Nanobody substitutions against a Flavisolibacter tropicus thioesterase

A lysine on a target loop stood out at this site on the Flavisolibacter tropicus thioesterase, meeting four residues of the starting nanobody through its side chain and backbone. Beside it lay strands bearing both greasy and polar groups. Every structure and binding outcome here was computed, and none was measured.

Target: MKHPLKFRLFLLSKLPAAYFAGLRFVKADATTCIVSVPFKWFTKNPFGSIYFACLSMAAEMTTGALAMAAIYKRPQRVSMLIVQSEAQYFKKAKSTIQFVCNEGKRIAAAVEEAILAGNSSVTVQSRGINKEGEEVASFSFTWSFKAVRKA

Starting nanobody: QVQLQESGGGLVQAGGSLRLSCTASGRLDNVLNLGWFRQAPGKEREFVATVNISDGRTDYADSVKGRFTISRDNAKNTVYLQMNSLKPEDTAVYYCAAMTVLRDSRTLLWAYWGQGTQVTVSS

Predicted complex (target, then binder):
Amino acid sequence: MKHPLKFRLFLLSKLPAAYFAGLRFVKADATTCIVSVPFKWFTKNPFGSIYFACLSMAAEMTTGALAMAAIYKRPQRVSMLIVQSEAQYFKKAKSTIQFVCNEGKRIAAAVEEAILAGNSSVTVQSRGINKEGEEVASFSFTWSFKAVRKA
Amino acid sequence: QVQLQESGGGLVQAGGSLRLSCTASGRLDNVLNLGWFRQAPGKEREFVATVNISDGRTDYADSVKGRFTISRDNAKNTVYLQMNSLKPEDTAVYYCAAMTVLRDSRTLLWAYWGQGTQVTVSS
Repeated sequence: MKHPLKFRLFLLSKLPAAYFAGLRFVKADATTCIVSVPFKWFTKNPFGSIYFACLSMAAEMTTGALAMAAIYKRPQRVSMLIVQSEAQYFKKAKSTIQFVCNEGKRIAAAVEEAILAGNSSVTVQSRGINKEGEEVASFSFTWSFKAVRKA
Repeated sequence: QVQLQESGGGLVQAGGSLRLSCTASGRLDNVLNLGWFRQAPGKEREFVATVNISDGRTDYADSVKGRFTISRDNAKNTVYLQMNSLKPEDTAVYYCAAMTVLRDSRTLLWAYWGQGTQVTVSS
């Protein structure tokens, strides 16, 4: 995830929709993940803005990356699945949008709860910011975690 | 606690060029982008250009594409705005800004600003 070339190879092989949409990690640590989605031919809708599915994919990736990072650090096997999403759209997205989720601690706590209790869920938010600094969209995702081997 | 200091403004004739500089100091670990905004008298401040600190990607307002270039000196926490083919409409106070993660607000915004440098383009 840290090396741009290795990240692009990962997307092409494992998440080709994200690769062709041009998604990139801008920042990723234990608490915060920022993913950009470009405004280009492949991501446009017929009305001259970013197709909402491309916005959703970038927003989801900010939360999913934090979840995968929390699970990766654990010897216990934990599955993860989105069970609900909600979106609000405030402005047309006509430039590269940066989606930010800074709720990594809440996600990690939910992974810990799943290990201890067998399952858990958490709802977290990802906000999309344009180059002018304006919020164009806000997404909420509810992640469900299940432990394969309960402690 | 990011400080931004602009320089390089001045008077220039239409069609001319000018190069602005902005040096960033302080706590830069949460700075994602550096950029330039401008404000003409009686008008709202508008976005001009940005560069992402980690990957070097740039973006521009439509009104300056092809004429202005933002660049970065990796060694000195300094960004530059090369302004070519200047027009009287480019007359404004130019501000350097830093986009940061605001953890309390769960968002990104242009949180830090310089004091501005005047650019005047005569006809």

Numbering is sequential along each chain, not by an antibody scheme. The lysine, target K131, contacted binder F47, D59, Y60 and W110. All substitutions were in the binder, and each round began from the current lead, the best design so far.

1. A111K replaced a CDR3 alanine that had no steady contact with the target. Predicted binding was much weaker, and the starting design remained the lead. No reliable pose emerged, and the contacts do not explain why.

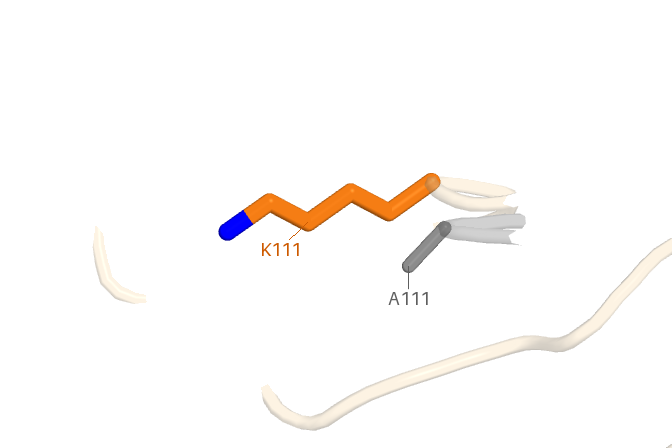
Binder A111K, with no target residue near enough to draw; close-ups show the old side chain in gray, the new in orange and target residues in blue. The close-ups each come from a single predicted structure, whose polar contacts are dashed; the text counts only contacts that most of the models share.

2. N33D, D59E and L102F came together. In CDR1, N33 had hydrogen-bonded to target Q98; in CDR2, D59 had formed a salt bridge with target K131; in CDR3, L102 had grazed target N102. The combination was expected to reduce affinity sharply. Its pose was uncertain, and no single substitution could be blamed.

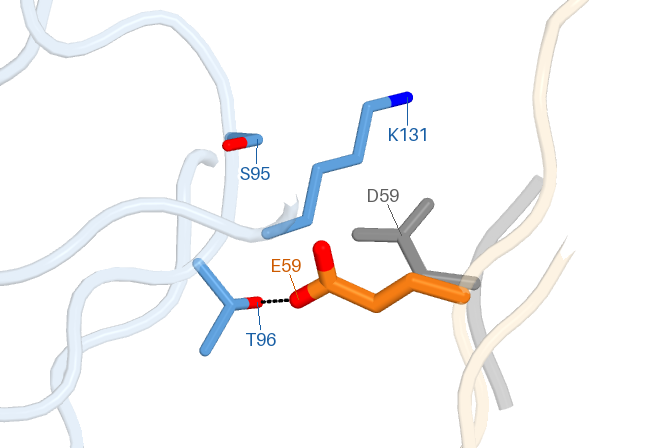
D59E with target S95, T96 and K131.

3. L108M changed the CDR3 leucine that rested against target I34, Q98, V100 and I129. The variant was expected to be a far weaker binder, and could not be placed with confidence. Methionine is also hydrophobic, so this patch may favor leucine's compact, branched shape over a longer, flexible chain.

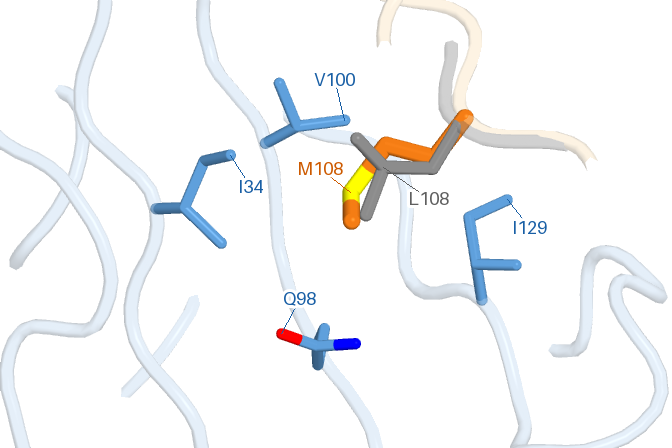
L108M overlaid on the earlier pose, with target I34, Q98, V100 and I129.

4. S54M, M99L and L108S altered that leucine and two light contacts: S54 in CDR2 with target V26, and M99 in CDR3 with target Q98 and the stretch around K131. Predicted affinity was much lower, with no dependable pose. A small polar serine would cover the greasy patch poorly, though its effect was not isolated.

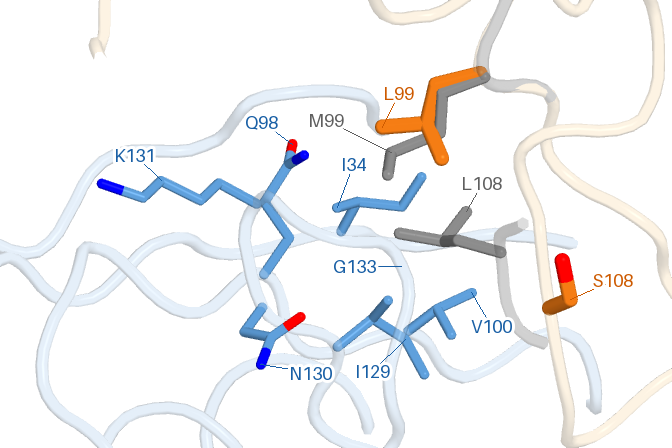
L108S and M99L overlaid on the earlier pose, with target I34, Q98, V100, I129 and K131.

5. R57K, T107H and L108K followed. In CDR2, R57 had lain against target R24 despite their like charges; in CDR3, T107 had brushed target V100, R127 and I129, beside L108's patch. The set was computed to be highly unfavorable, leaving the pose unresolved. Burying a lysine's charge may have been costly, but any of the three could have contributed.

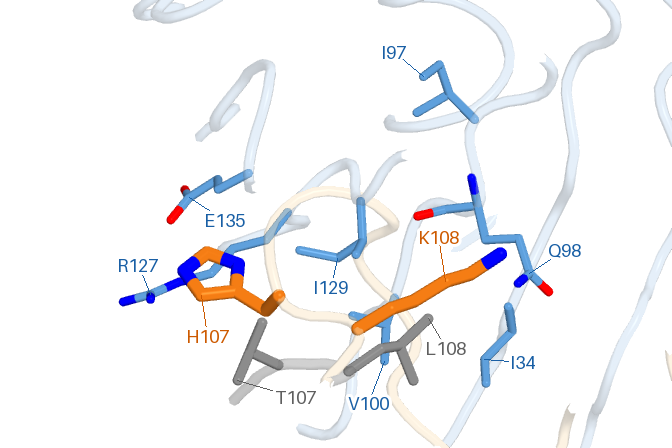
L108K and T107H overlaid on the earlier pose, with target I34, V100, R127 and I129.

6. N52L, M99N and T107L replaced three residues that made only glancing contact, including N52 in CDR2 near target V26 and Q98. Predicted binding was far weaker. No trustworthy pose was found, and such slight contacts offer little explanation.

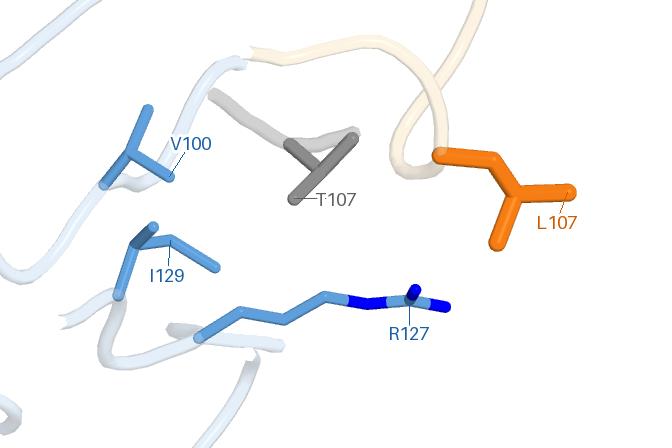
T107L overlaid on the earlier pose, with target V100, R127 and I129.

7. N52R alone lengthened the side chain that had skimmed target V26 and Q98. It was expected to enhance affinity greatly, and the variant became the current lead. Arginine packed against V26 and hydrogen-bonded to target S36, although binder L108 lost its packing on Q98. A long hydrocarbon stem with a polar tip probably suited this mixed surface.

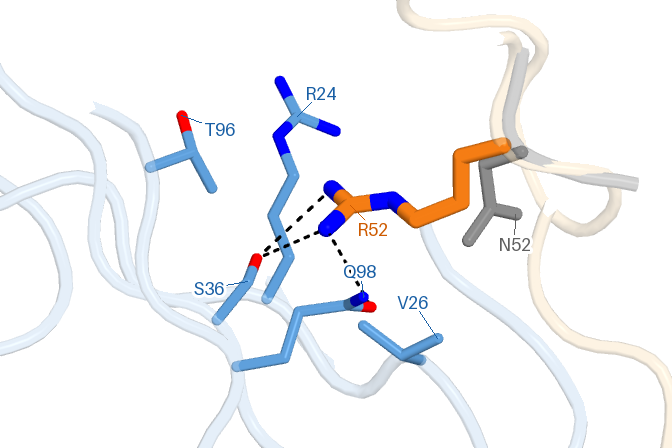
N52R with target R24, V26, S36, T96 and Q98.

8. L32P replaced a CDR1 leucine lying against target K27 and I34. The variant was expected to bind much more weakly than the current lead, and had no credible pose. Proline restricts the backbone and lacks an amide hydrogen, so it may have distorted the loop.

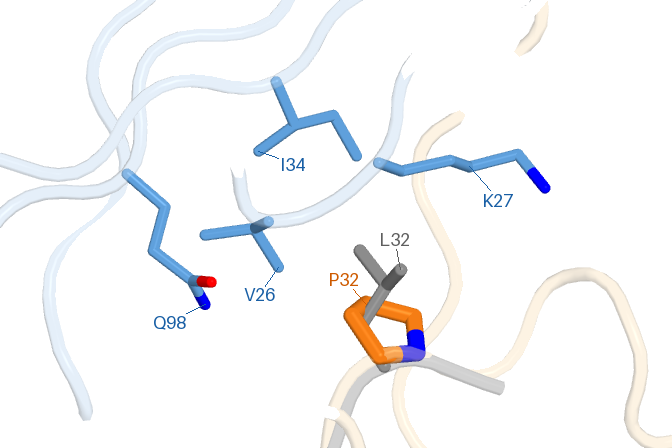
L32P overlaid on the earlier pose, with target V26, K27, I34 and Q98.

9. V101I added one carbon to a CDR3 residue at the fringe of target K27, T32 and I34. Predicted affinity was essentially unchanged, and valine was kept. Isoleucine packed against K27 and I34 while binder L32 lost its packing on K27, suggesting that one contact was traded for another.

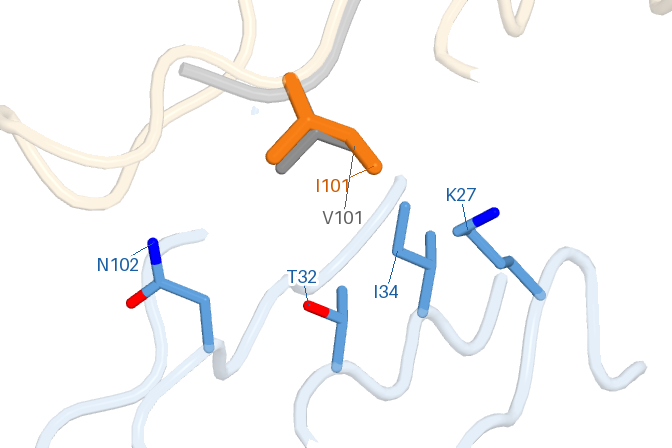
V101I with target K27, T32, I34 and N102.

10. R103Y put an aromatic ring in CDR3, where arginine had lightly touched target D29, T31, T32 and N102. This was computed to be strongly unfavorable. The pose became uncertain; perhaps the bulky, rigid ring fitted poorly among these polar loop residues.

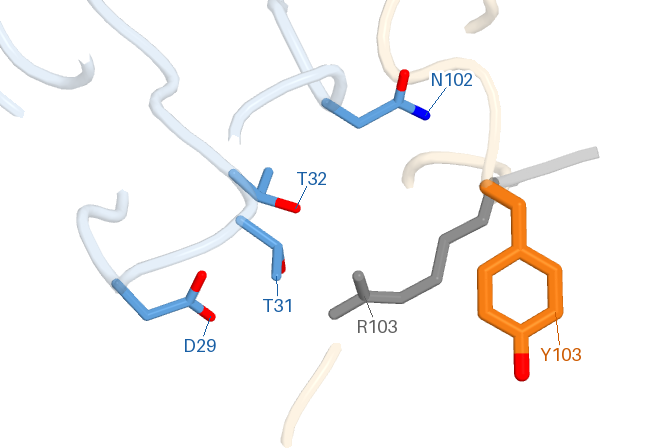
R103Y overlaid on the earlier pose, with target D29, T31, T32 and N102.

11. R106G removed a CDR3 side chain that packed against target N102 and E103, formed a salt bridge with E103, and sat near the target's own R106. Predicted binding was stronger, and this became the current lead. Glycine kept the backbone hydrogen bond to target R127, while binder R103 gained a salt bridge with target D29 and a hydrogen bond to T32, though it also neared the like-charged K27. Relieved repulsion or a more flexible loop may have outweighed the lost salt bridge.

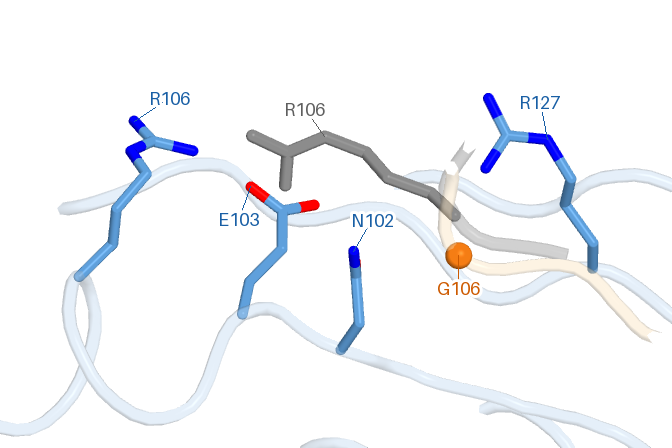
R106G with target N102, E103, R106 and R127.

12. R103P replaced the arginine that now engaged target D29, T31 and T32 near K27. Predicted affinity stayed about level, and arginine was retained. Proline kept the backbone hydrogen bond to target N102. Binder N30 gained a hydrogen bond to K27, while binder D29 and G106 lost their backbone bonds to target K27 and R127. Arginine's side-chain contacts thus seemed dispensable, with compact proline fitting where tyrosine, in an earlier lead, apparently had not.

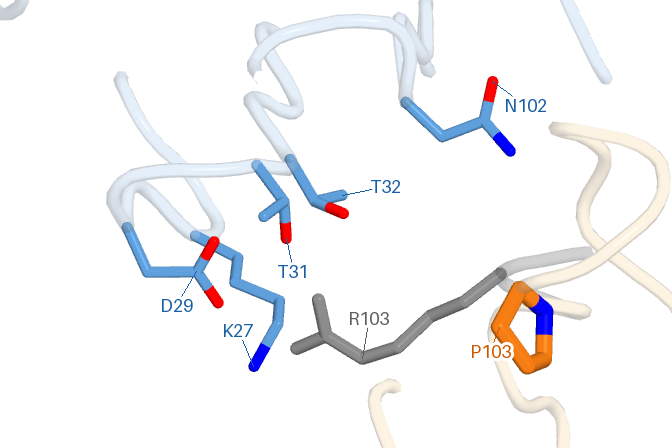
R103P with target K27, D29, T31, T32 and N102.

13. L108A shortened the leucine then covering target Q98, V100 and I129. This was expected to reduce affinity, so leucine stayed. Alanine only brushed target V100, I129 and G133, and binder R103 lost its bonds to target D29 and T31. A methyl group was probably too small to fill the patch.

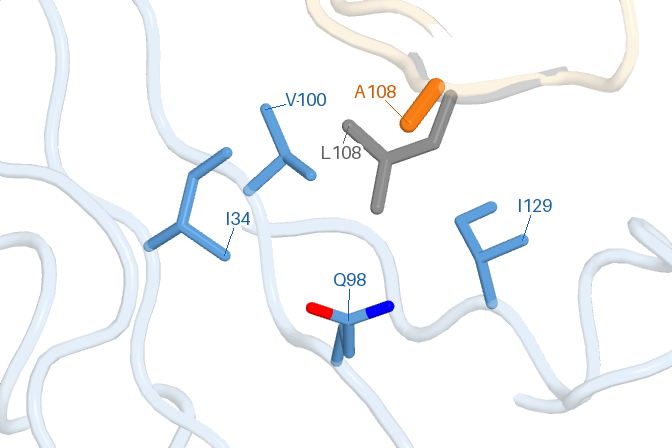
L108A with target I34, Q98, V100 and I129.

14. L32N, S105Q and L109K were combined. L32 had leaned on target K27 and I34; in CDR3, S105 had a backbone hydrogen bond to target R127, and L109 had no steady contact. Predicted affinity was higher, and all three entered the current lead. N32 hydrogen-bonded to target Q98, Q105 kept the backbone bond, and K109 still made no lasting contact. Binder S54 gained packing on target V26, while binder D29 and G106 lost their backbone bonds. The bond to Q98 may have helped, but no substitution can be credited individually.

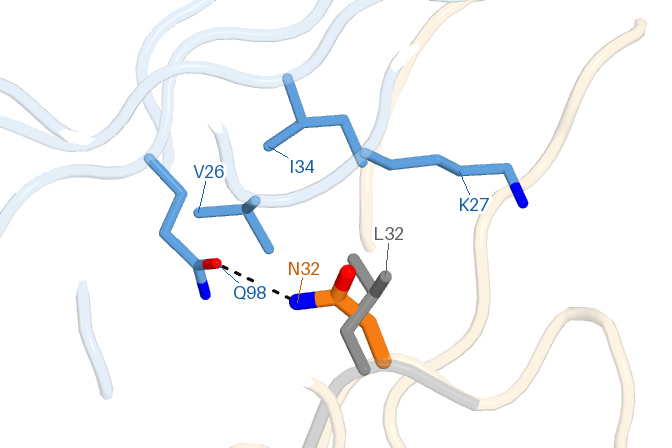
L32N with target V26, K27, I34 and Q98.

15. R103Q, T107L and L108G changed three CDR3 residues: the arginine paired with target D29, the threonine grazing target R127, and the leucine on the greasy patch. The result was expected to be a much weaker binder, without a settled pose. Losing leucine's side chain is a plausible cause given round 13, though unproven here.

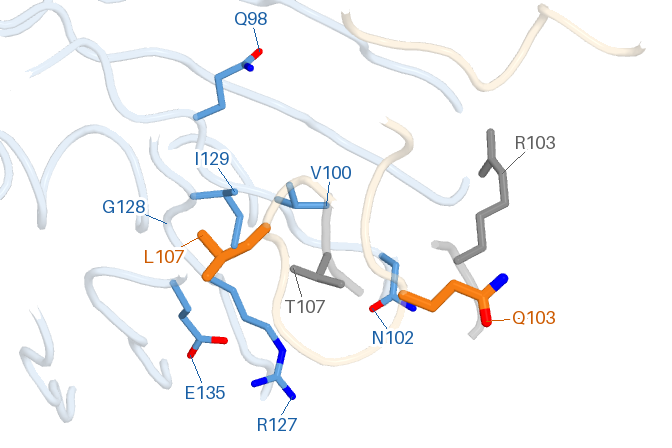
R103Q and T107L overlaid on the earlier pose, with target V100, N102, R127 and I129.

16. T107D placed an acid where threonine had lightly met target V100, R127 and I129. It was computed to be unfavorable and was dropped. Aspartate nevertheless packed against R127 and formed a salt bridge with it. That pairing may not have repaid the cost of stripping water from a charge beside hydrophobic residues.

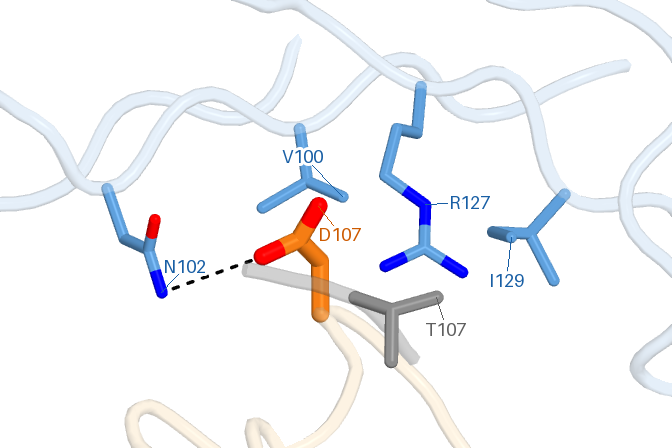
T107D with target V100, N102, R127 and I129.

17. D59N neutralized the aspartate that packed against target K131 and paired with its charge. Predicted binding was far weaker. The nanobody adopted a different pose, with N59 hydrogen-bonding to target E113 and resting on A117. Because asparagine is nearly the same size as aspartate, the charge probably helped fix the original orientation.

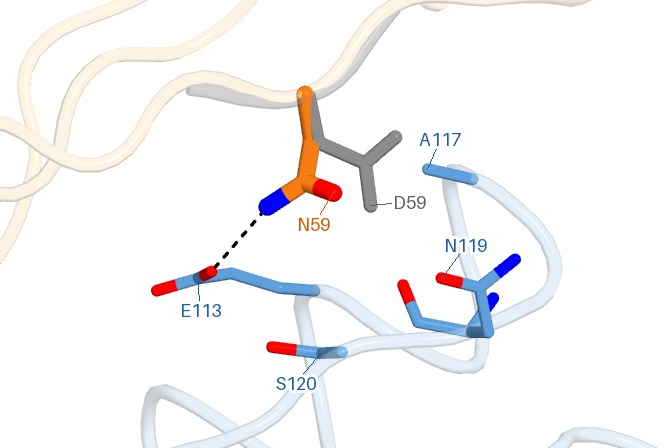
D59N with the old binder overlaid on the new pose, near target E113, A117, N119 and S120.

18. N33F, D59E and L108V altered the hydrogen bond to target Q98, the salt bridge with K131 and the packing on I34, Q98, V100 and I129. Together they were expected to reduce affinity severely, and no reliable pose resulted. Phenylalanine cannot make that hydrogen bond, glutamate is longer and valine shorter, but their effects were not separated.

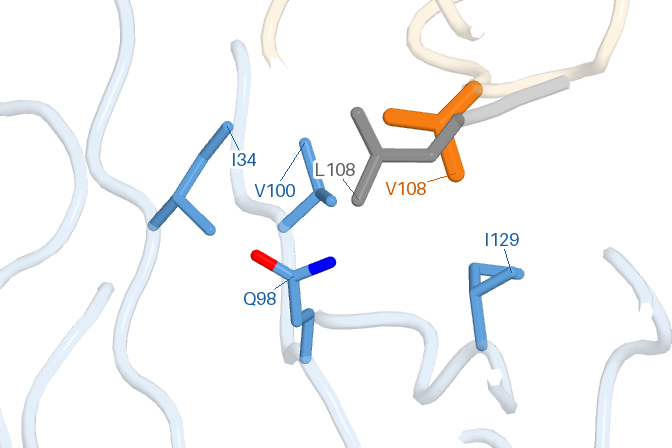
L108V overlaid on the earlier pose, with target I34, Q98, V100 and I129.

The best design was the lead from round 14, carrying L32N, N52R, S105Q, R106G and L109K. Its predicted binding was far stronger than the starting design's, with a confidently modelled interface.

Final nanobody: QVQLQESGGGLVQAGGSLRLSCTASGRLDNVNNLGWFRQAPGKEREFVATVRISDGRTDYADSVKGRFTISRDNAKNTVYLQMNSLKPEDTAVYYCAAMTVLRDQGTLKWAYWGQGTQVTVSS

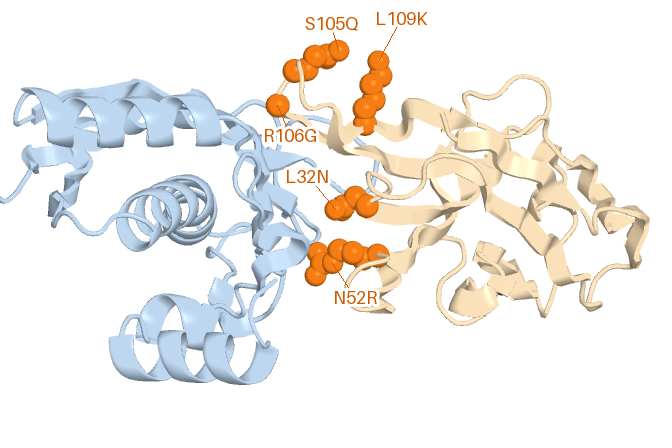
The final complex, with the target pale blue, the binder pale orange and side chains that differ from the start as orange spheres.

The predictions favored three main side chains on the binder: leucine at 108 over target I34, Q98, V100 and I129; arginine at 52, reaching across target V26 to S36 and Q98; and aspartate at 59, paired with target K131. Binder F47, Y60 and W110 also held the K131 loop, but were never varied. Asparagines at 32 and 33 supplied hydrogen bonds to Q98, though neither was tested alone, and glycine was preferred to arginine at 106.

The predictions argued against methionine or alanine at 108, asparagine at 59, proline at 32, tyrosine at 103, aspartate at 107 and lysine at 111. Overall, they favored a shape-matched hydrophobe and a few well-placed polar groups over simply adding salt bridges.